# Fitting a nanobody to a surface of charges and prolines

How can one binder satisfy charged and nonpolar groups that lie side by side? This site on the antibiotic biosynthesis monooxygenase from a Phycisphaerales bacterium combines helices bearing acidic and basic residues, strands with hydrophobic side chains, and a loop with consecutive prolines. Covering nonpolar surface is generally favorable, but stripping water from a polar group is costly unless it finds a new partner.

The target sequence is: MPAAFDFMAPSVSLHLRIRLAPGRRDDFFAFLREAIPFYESPGGIRIELLANSADDHRFIEVVHYATERAYELDQKRVSDDPTMKQFLARWRSFLAEPPIVETYRRHTT

The starting nanobody (VHH) is: QVQLVESGGGLVQAGGSLRLSCAASGFTVTDALMAWYRQAPGKEREWVAAISDESGTTKYADSVKGRFTISRDNAKNTVYLQMNSLKPEDTAVYYCYVFRRNSYWGQGTQVTVSA

Here is the predicted structure of the unmutated complex.
Amino acid sequence: MPAAFDFMAPSVSLHLRIRLAPGRRDDFFAFLREAIPFYESPGGIRIELLANSADDHRFIEVVHYATERAYELDQKRVSDDPTMKQFLARWRSFLAEPPIVETYRRHTT
Amino acid sequence: QVQLVESGGGLVQAGGSLRLSCAASGFTVTDALMAWYRQAPGKEREWVAAISDESGTTKYADSVKGRFTISRDNAKNTVYLQMNSLKPEDTAVYYCYVFRRNSYWGQGTQVTVSA
Repeated sequence: MPAAFDFMAPSVSLHLRIRLAPGRRDDFFAFLREAIPFYESPGGIRIELLANSADDHRFIEVVHYATERAYELDQKRVSDDPTMKQFLARWRSFLAEPPIVETYRRHTT
Repeated sequence: QVQLVESGGGLVQAGGSLRLSCAASGFTVTDALMAWYRQAPGKEREWVAAISDESGTTKYADSVKGRFTISRDNAKNTVYLQMNSLKPEDTAVYYCYVFRRNSYWGQGTQVTVSA
């Protein structure tokens, strides 16, 4: 009997709170469709986009890392991988202002 | 280890000028988005100015356009905020900010503009 498997239980999550520049929504979505497969390609990374209910230019991009190691390796890609640098520079070009970033680690209650 | 150290704050009369500095270590300022934020007493922290990574393109909040200039000195790994025509409403703690994949904040430097 096949079973539905649960979602990844991430160890680390980045919340990238952003506001898009006027007129850049559709271009940003097209960019993310291209970029997310690249961002997720090392494995242990999953990205979702949360839309603000009251402002259609505000989002939180959530980057989930399965392990602390996956998070550390992704941080190194920022310095070491020219393709990662290009994607991040393009990502930033859509923003009206710098992102606000918070990092969360899994906590048990 | 990312560190940001602000300096250059102080007391200045309205109409005066100040230059803030943010010395960065643990990364290269051209590989990051660098920005200044400020927080006045009883208010939320607000964005002031940004300089993008390799392109060096600058952006400003409407409240400071034409008065403030963000720049950087790549050899010193330092970002500056030149603040001209200062007004009492510019009184705040000014914070240096960096984003690459995550973000980091400096400890802040106080700017006080007297009438």

All structures and binding outcomes here are computed predictions, with no measurements behind them. Each design makes one edit to the template, meaning the best design so far. Numbering runs sequentially along each chain and follows no antibody scheme.

## D31->Y

What happens when the binder's D31, which forms a salt bridge from CDR1 to target K85, becomes tyrosine?

Predicted binding is weaker, and D31 stays. Y31 finds no lasting partner on the target, so the ring probably offers nothing in exchange for the lost contact.

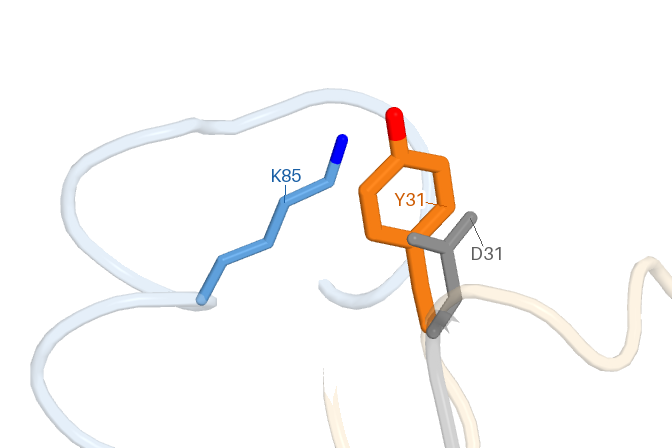
D31->Y is shown near target K85, with the old side chain gray, the new one orange and target residues blue. Here and below, any dashes link polar atoms that lie close in one sampled model; the text follows the consensus of the predictions, so the two can differ.

## N102->L

N102 in the binder's CDR3 hydrogen-bonds to target Y71 and T103. How does leucine fare there?

The edit is predicted to be deleterious and is dropped. The model cannot place this design reliably, so its contacts are unknown. Leucine is similar in size but lacks the amide, which suggests that those hydrogen bonds matter.

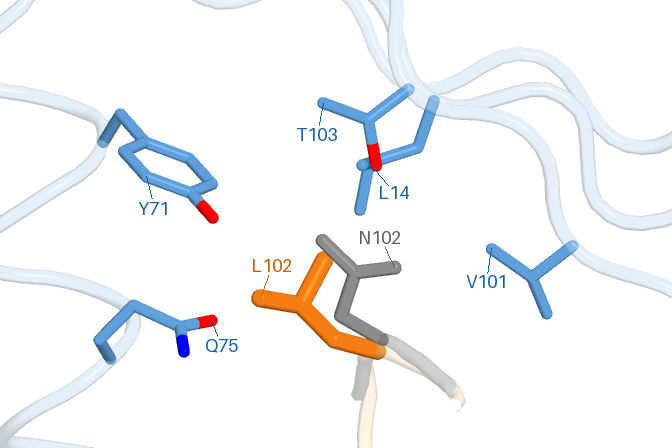
N102->L is shown with target L14, Y71, Q75, V101 and T103.

## F99->Y

The binder's F99, in CDR3, rests against target W91, R92, P99 and V101. What does the added hydroxyl of tyrosine do?

It is predicted to destabilize the complex, so F99 remains. Y99 keeps these neighbors except R92. Elsewhere, binder D31 loses its salt bridge to target K85, and binder R100 leaves target V78. The hydroxyl may be awkward to accommodate in a largely nonpolar spot.

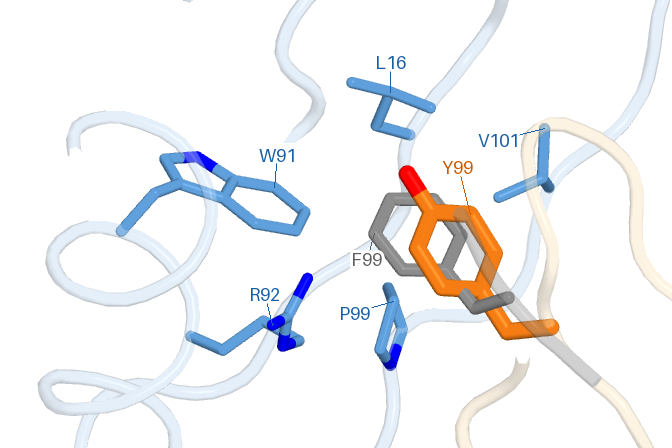
F99->Y is shown among target L16, W91, R92, P99 and V101.

## F99->L

What if the same ring, lying against target W91, R92, P99 and V101, gives way to leucine?

This edit is predicted to be neutral, and the template is unchanged. L99 touches target W91 and P99, and its backbone hydrogen-bonds to R92. Binder E54 also reaches target A89, and binder N102 reaches target L14. A smaller hydrophobic side chain seems adequate, perhaps helped by these additions.

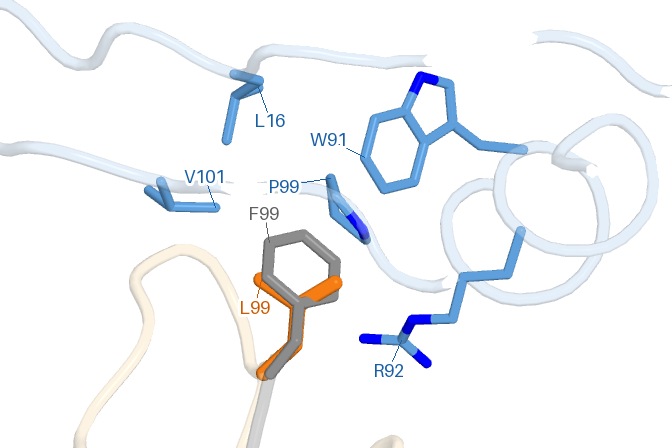
F99->L is shown among target L16, W91, R92, P99 and V101.

## D53->L

In CDR2, the binder's D53 forms a salt bridge with target R92. What follows from replacing it with leucine?

Predicted binding weakens, so the aspartate is kept. L53 only grazes R92. Binder W105 gains contact with target I100, but binder D31, L33 and R100 lose their links to target K85, R92 and V78, respectively. The charge pair probably helps position the wider interface.

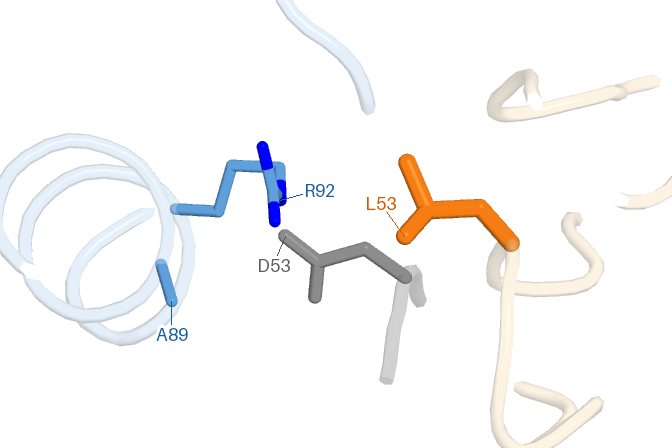
D53->L is shown beside target A89 and R92.

## S103->F

How does the complex respond when the binder's S103, a CDR3 residue touching target V101, becomes phenylalanine?

The edit is predicted to destabilize it and is set aside. No dependable arrangement of the two chains emerges. The ring may be too bulky for the space, though there are no contacts to confirm this.

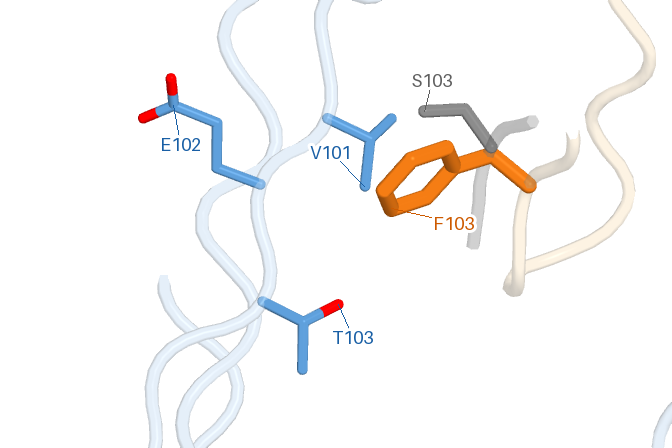
S103->F is shown with target V101, E102 and T103.

## A50->K

A50 in the binder's CDR2 sits against target P98. What does a long, charged lysine do here?

It is predicted to be deleterious, and alanine stays. K50 still touches P98 and hydrogen-bonds to the backbone of target L95, but binder K59 loses its own bond to that backbone, and other contacts shift. The edit may merely trade one donor for another while crowding positive charges together.

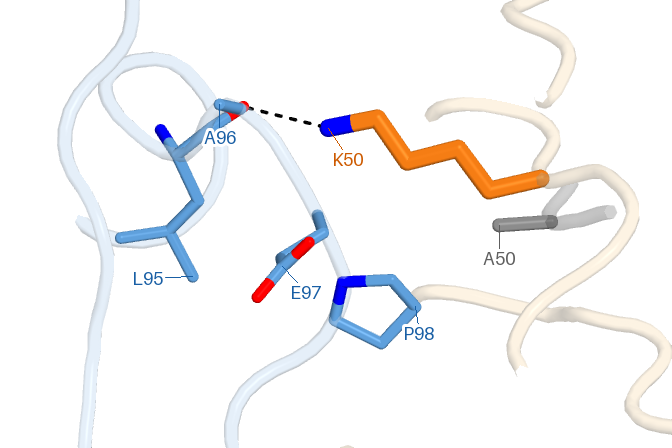
A50->K is shown along target L95, A96, E97 and P98.

## R100->I

The binder's R100, in CDR3, lies against target V78 and hydrogen-bonds to S79. How does isoleucine compare?

Predicted binding is weaker, so the template keeps R100. The isoleucine only brushes target V78 and L88. Binder W105 gains target I100, while binder R101 loses target M84. Arginine's reach and polar tip probably suit this helix better than a short, branched chain.

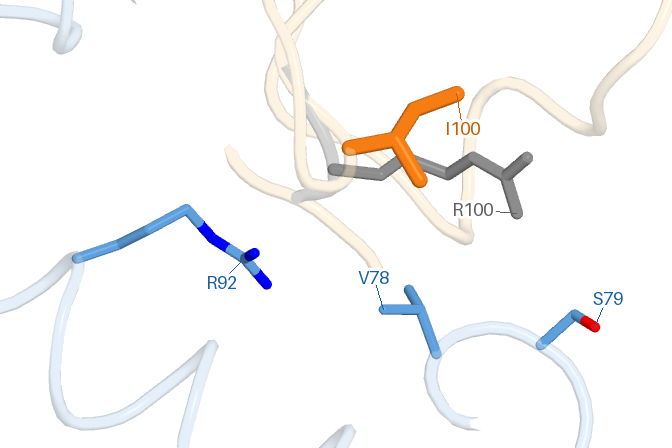
R100->I is shown with target V78, S79 and R92.

## Y97->F

Y97 in the binder's CDR3 contacts target P98 and hydrogen-bonds to the backbone of P99. What comes of removing its hydroxyl?

Predicted binding is stronger, and this design becomes the template. F97 touches the two prolines only lightly, but binder D53 now meets target A89, binder F99 meets target L16, and the backbone of binder D31 bonds to target R92. Releasing the hydroxyl's bond may let the surrounding loops settle more favorably.

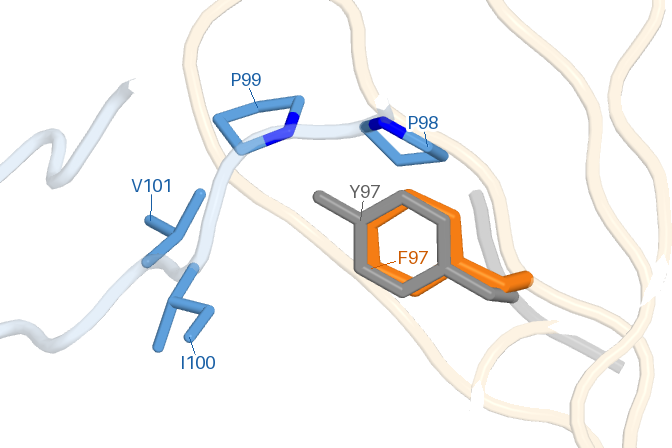
Y97->F is shown with target P98, P99, I100 and V101.

## D31->Q

The binder's D31 now lies against target K85, forms a salt bridge with it, and bonds through its own backbone to target R92. What does glutamine change?

On this template the edit is predicted to be deleterious, and it is not kept. Q31 still touches K85 but makes a hydrogen bond in place of the salt bridge, and binder R101 loses target Q75. Giving up the charge pair is the likely cost.

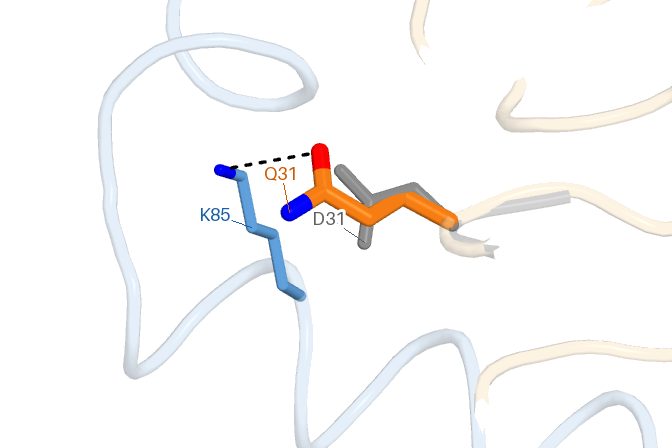
D31->Q is shown beside target K85.

## L33->F

L33 in the binder's CDR1 nestles against target R92 and P98. What is the effect of a larger phenylalanine?

The edit is predicted to destabilize the complex severely, and leucine remains. The modelled placement is too uncertain to reveal contacts. One possibility is that the rigid ring cannot fit where leucine does.

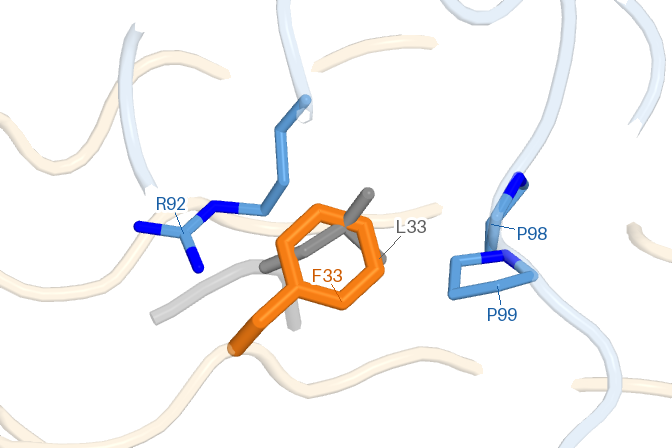
L33->F is shown with target R92, P98 and P99.

## S52->V

The binder's S52, in CDR2, has no consistent contact with the target. What happens with valine?

This edit is predicted to be beneficial and joins F97 in the template. V52 just reaches target R92. Binder K59 gains contact with target A96, while binder D53 stops packing against R92. Valine may subtly reshape CDR2, but the contacts do not clearly explain the gain.

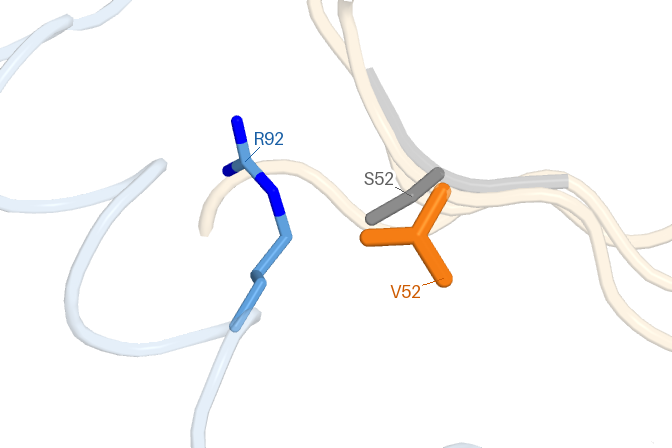
S52->V is shown near target R92.

## F97->R

What if the binder's F97, in light contact with target P98 and P99, becomes arginine?

Predicted binding is much weaker, so F97 stays. R97 skims target P99 and V101, and the binder's framework residue Y37 loses target P98. New contacts appear elsewhere, including a hydrogen bond from binder Y104 to target Q75, but they probably cannot repay the cost of placing a charge beside nonpolar residues.

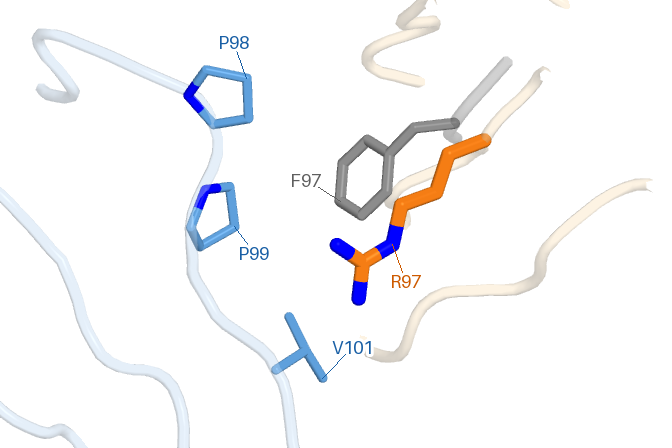
F97->R is shown with target P98, P99 and V101.

## R101->F

R101 in the binder's CDR3 forms a salt bridge with target D74 and lies along V78, M84 and L88. How does phenylalanine fare?

It is predicted to be strongly deleterious and is discarded. F101 retains only V78, and binder K59 and R100 lose contact with target A96 and V78, respectively. Arginine seems to serve both chemistries here, with a long stem for the hydrophobic residues and a charged tip for the acid.

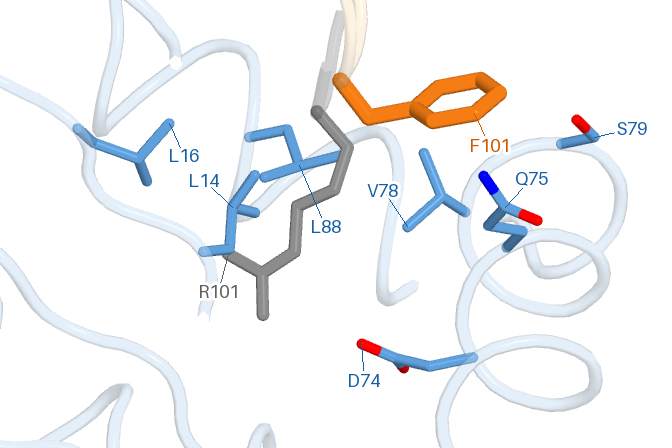
R101->F is shown with target residues including D74, Q75, V78 and L88.

## D31->Q

With V52 in the template, the binder's D31 makes only a hydrogen bond from its backbone to target R92. What does glutamine do in this setting?

Here it is predicted to stabilize the complex, and it is carried forward. Q31 keeps the same backbone bond. Unlike before, there is no salt bridge with target K85 to sacrifice, which may explain why the penalty disappears. The contacts do not account for the gain itself.

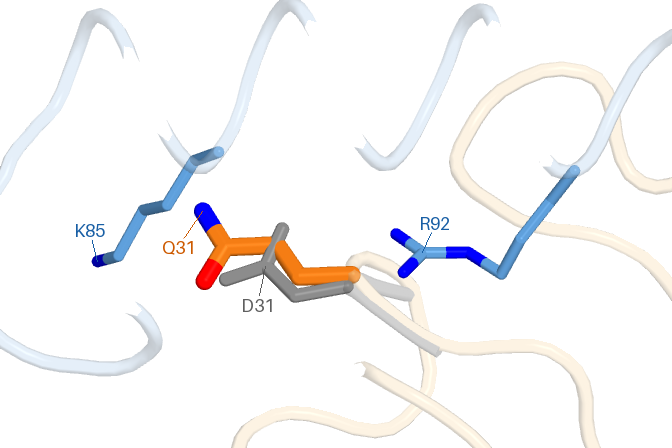
D31->Q is shown with target K85 and R92.

## F99->M

The binder's F99 now touches target L16, W91, R92, P99 and V101. How does flexible methionine compare?

Predicted binding is about the same, and F99 is retained. M99 keeps these contacts except L16, and binder Y37 gains a hydrogen bond to the backbone of target P99. As with leucine, nonpolar character appears to matter more than an aromatic ring.

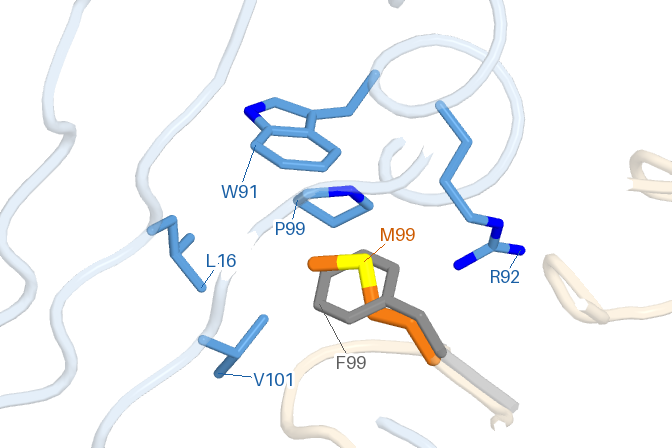
F99->M is shown among target L16, W91, R92, P99 and V101.

## L33->T

What happens when the binder's L33, now resting on target P98, becomes the smaller, polar threonine?

Predicted binding is far weaker, and the edit is dropped. T33 holds no stable contact, and binder Y37 also loses P98. Together with the phenylalanine result, this suggests a need for a nonpolar side chain of about leucine's size.

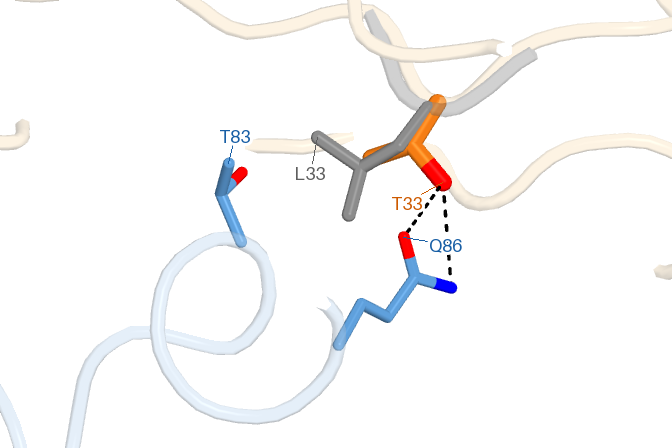
L33->T is shown with target T83 and Q86, with the old binder laid onto the new pose.

## A50->I

The binder's A50 still sits against target P98. What does the bulk of isoleucine do?

The edit is predicted to be neutral, so alanine remains. I50 keeps the contact, binder F97 closes in on P98, and binder K59 loses target A96. There seems to be room here, which points to charge or length as lysine's earlier problem.

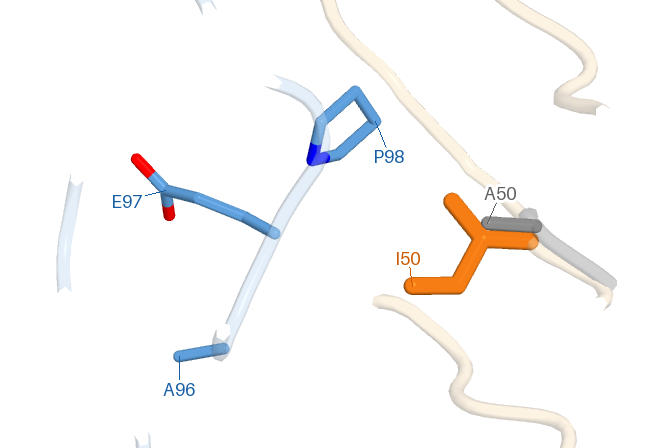
A50->I is shown with target A96, E97 and P98.

## The resulting nanobody

Which design is best overall? It carries D31->Q, S52->V and Y97->F. Its predicted binding is much stronger than that of the starting design, and its interface is modelled with confidence.

Its sequence is: QVQLVESGGGLVQAGGSLRLSCAASGFTVTQALMAWYRQAPGKEREWVAAIVDESGTTKYADSVKGRFTISRDNAKNTVYLQMNSLKPEDTAVYYCFVFRRNSYWGQGTQVTVSA

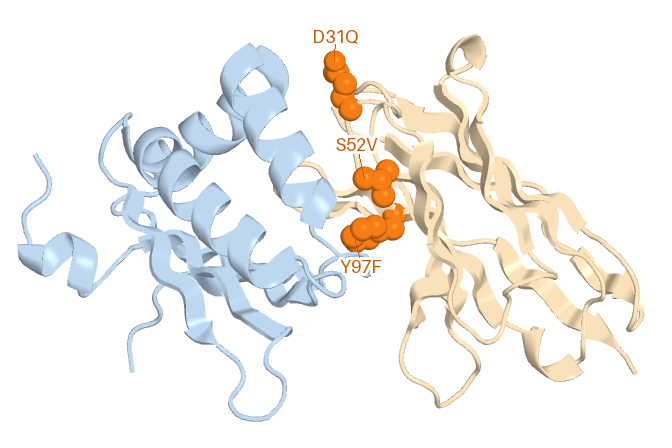
The final complex is shown with the target pale blue, the binder pale orange and the side chains changed by D31->Q, S52->V and Y97->F as orange spheres.

## What does this target want from a binder?

Toward the helices, the predictions favor well-placed polar groups. In the final model, binder R101 pairs with target D74 and with E61 on a strand, binder D53 pairs with target R92, binder R100 bonds to target S79, and binder N102 bonds to target Y71 and T103. The hydrophobic replacement tried at each of these positions weakens predicted binding, most sharply at 101.

Around the target's prolines, the predictions favor nonpolar side chains. Binder L33, Y37, W47 and A50 gather on target P98, with leucine strongly preferred at 33 and alanine or isoleucine acceptable at 50. Binder position 99 accepts phenylalanine, leucine or methionine against target W91, and phenylalanine does best at 97. Valine is favored at binder position 52, and glutamine at 31 only in the template that already lacks the salt bridge to target K85.

The predictions argue against a positive charge at binder positions 50 and 97, tyrosine at 31 and 99, a large ring at 33 and 103, and a small polar residue at 33.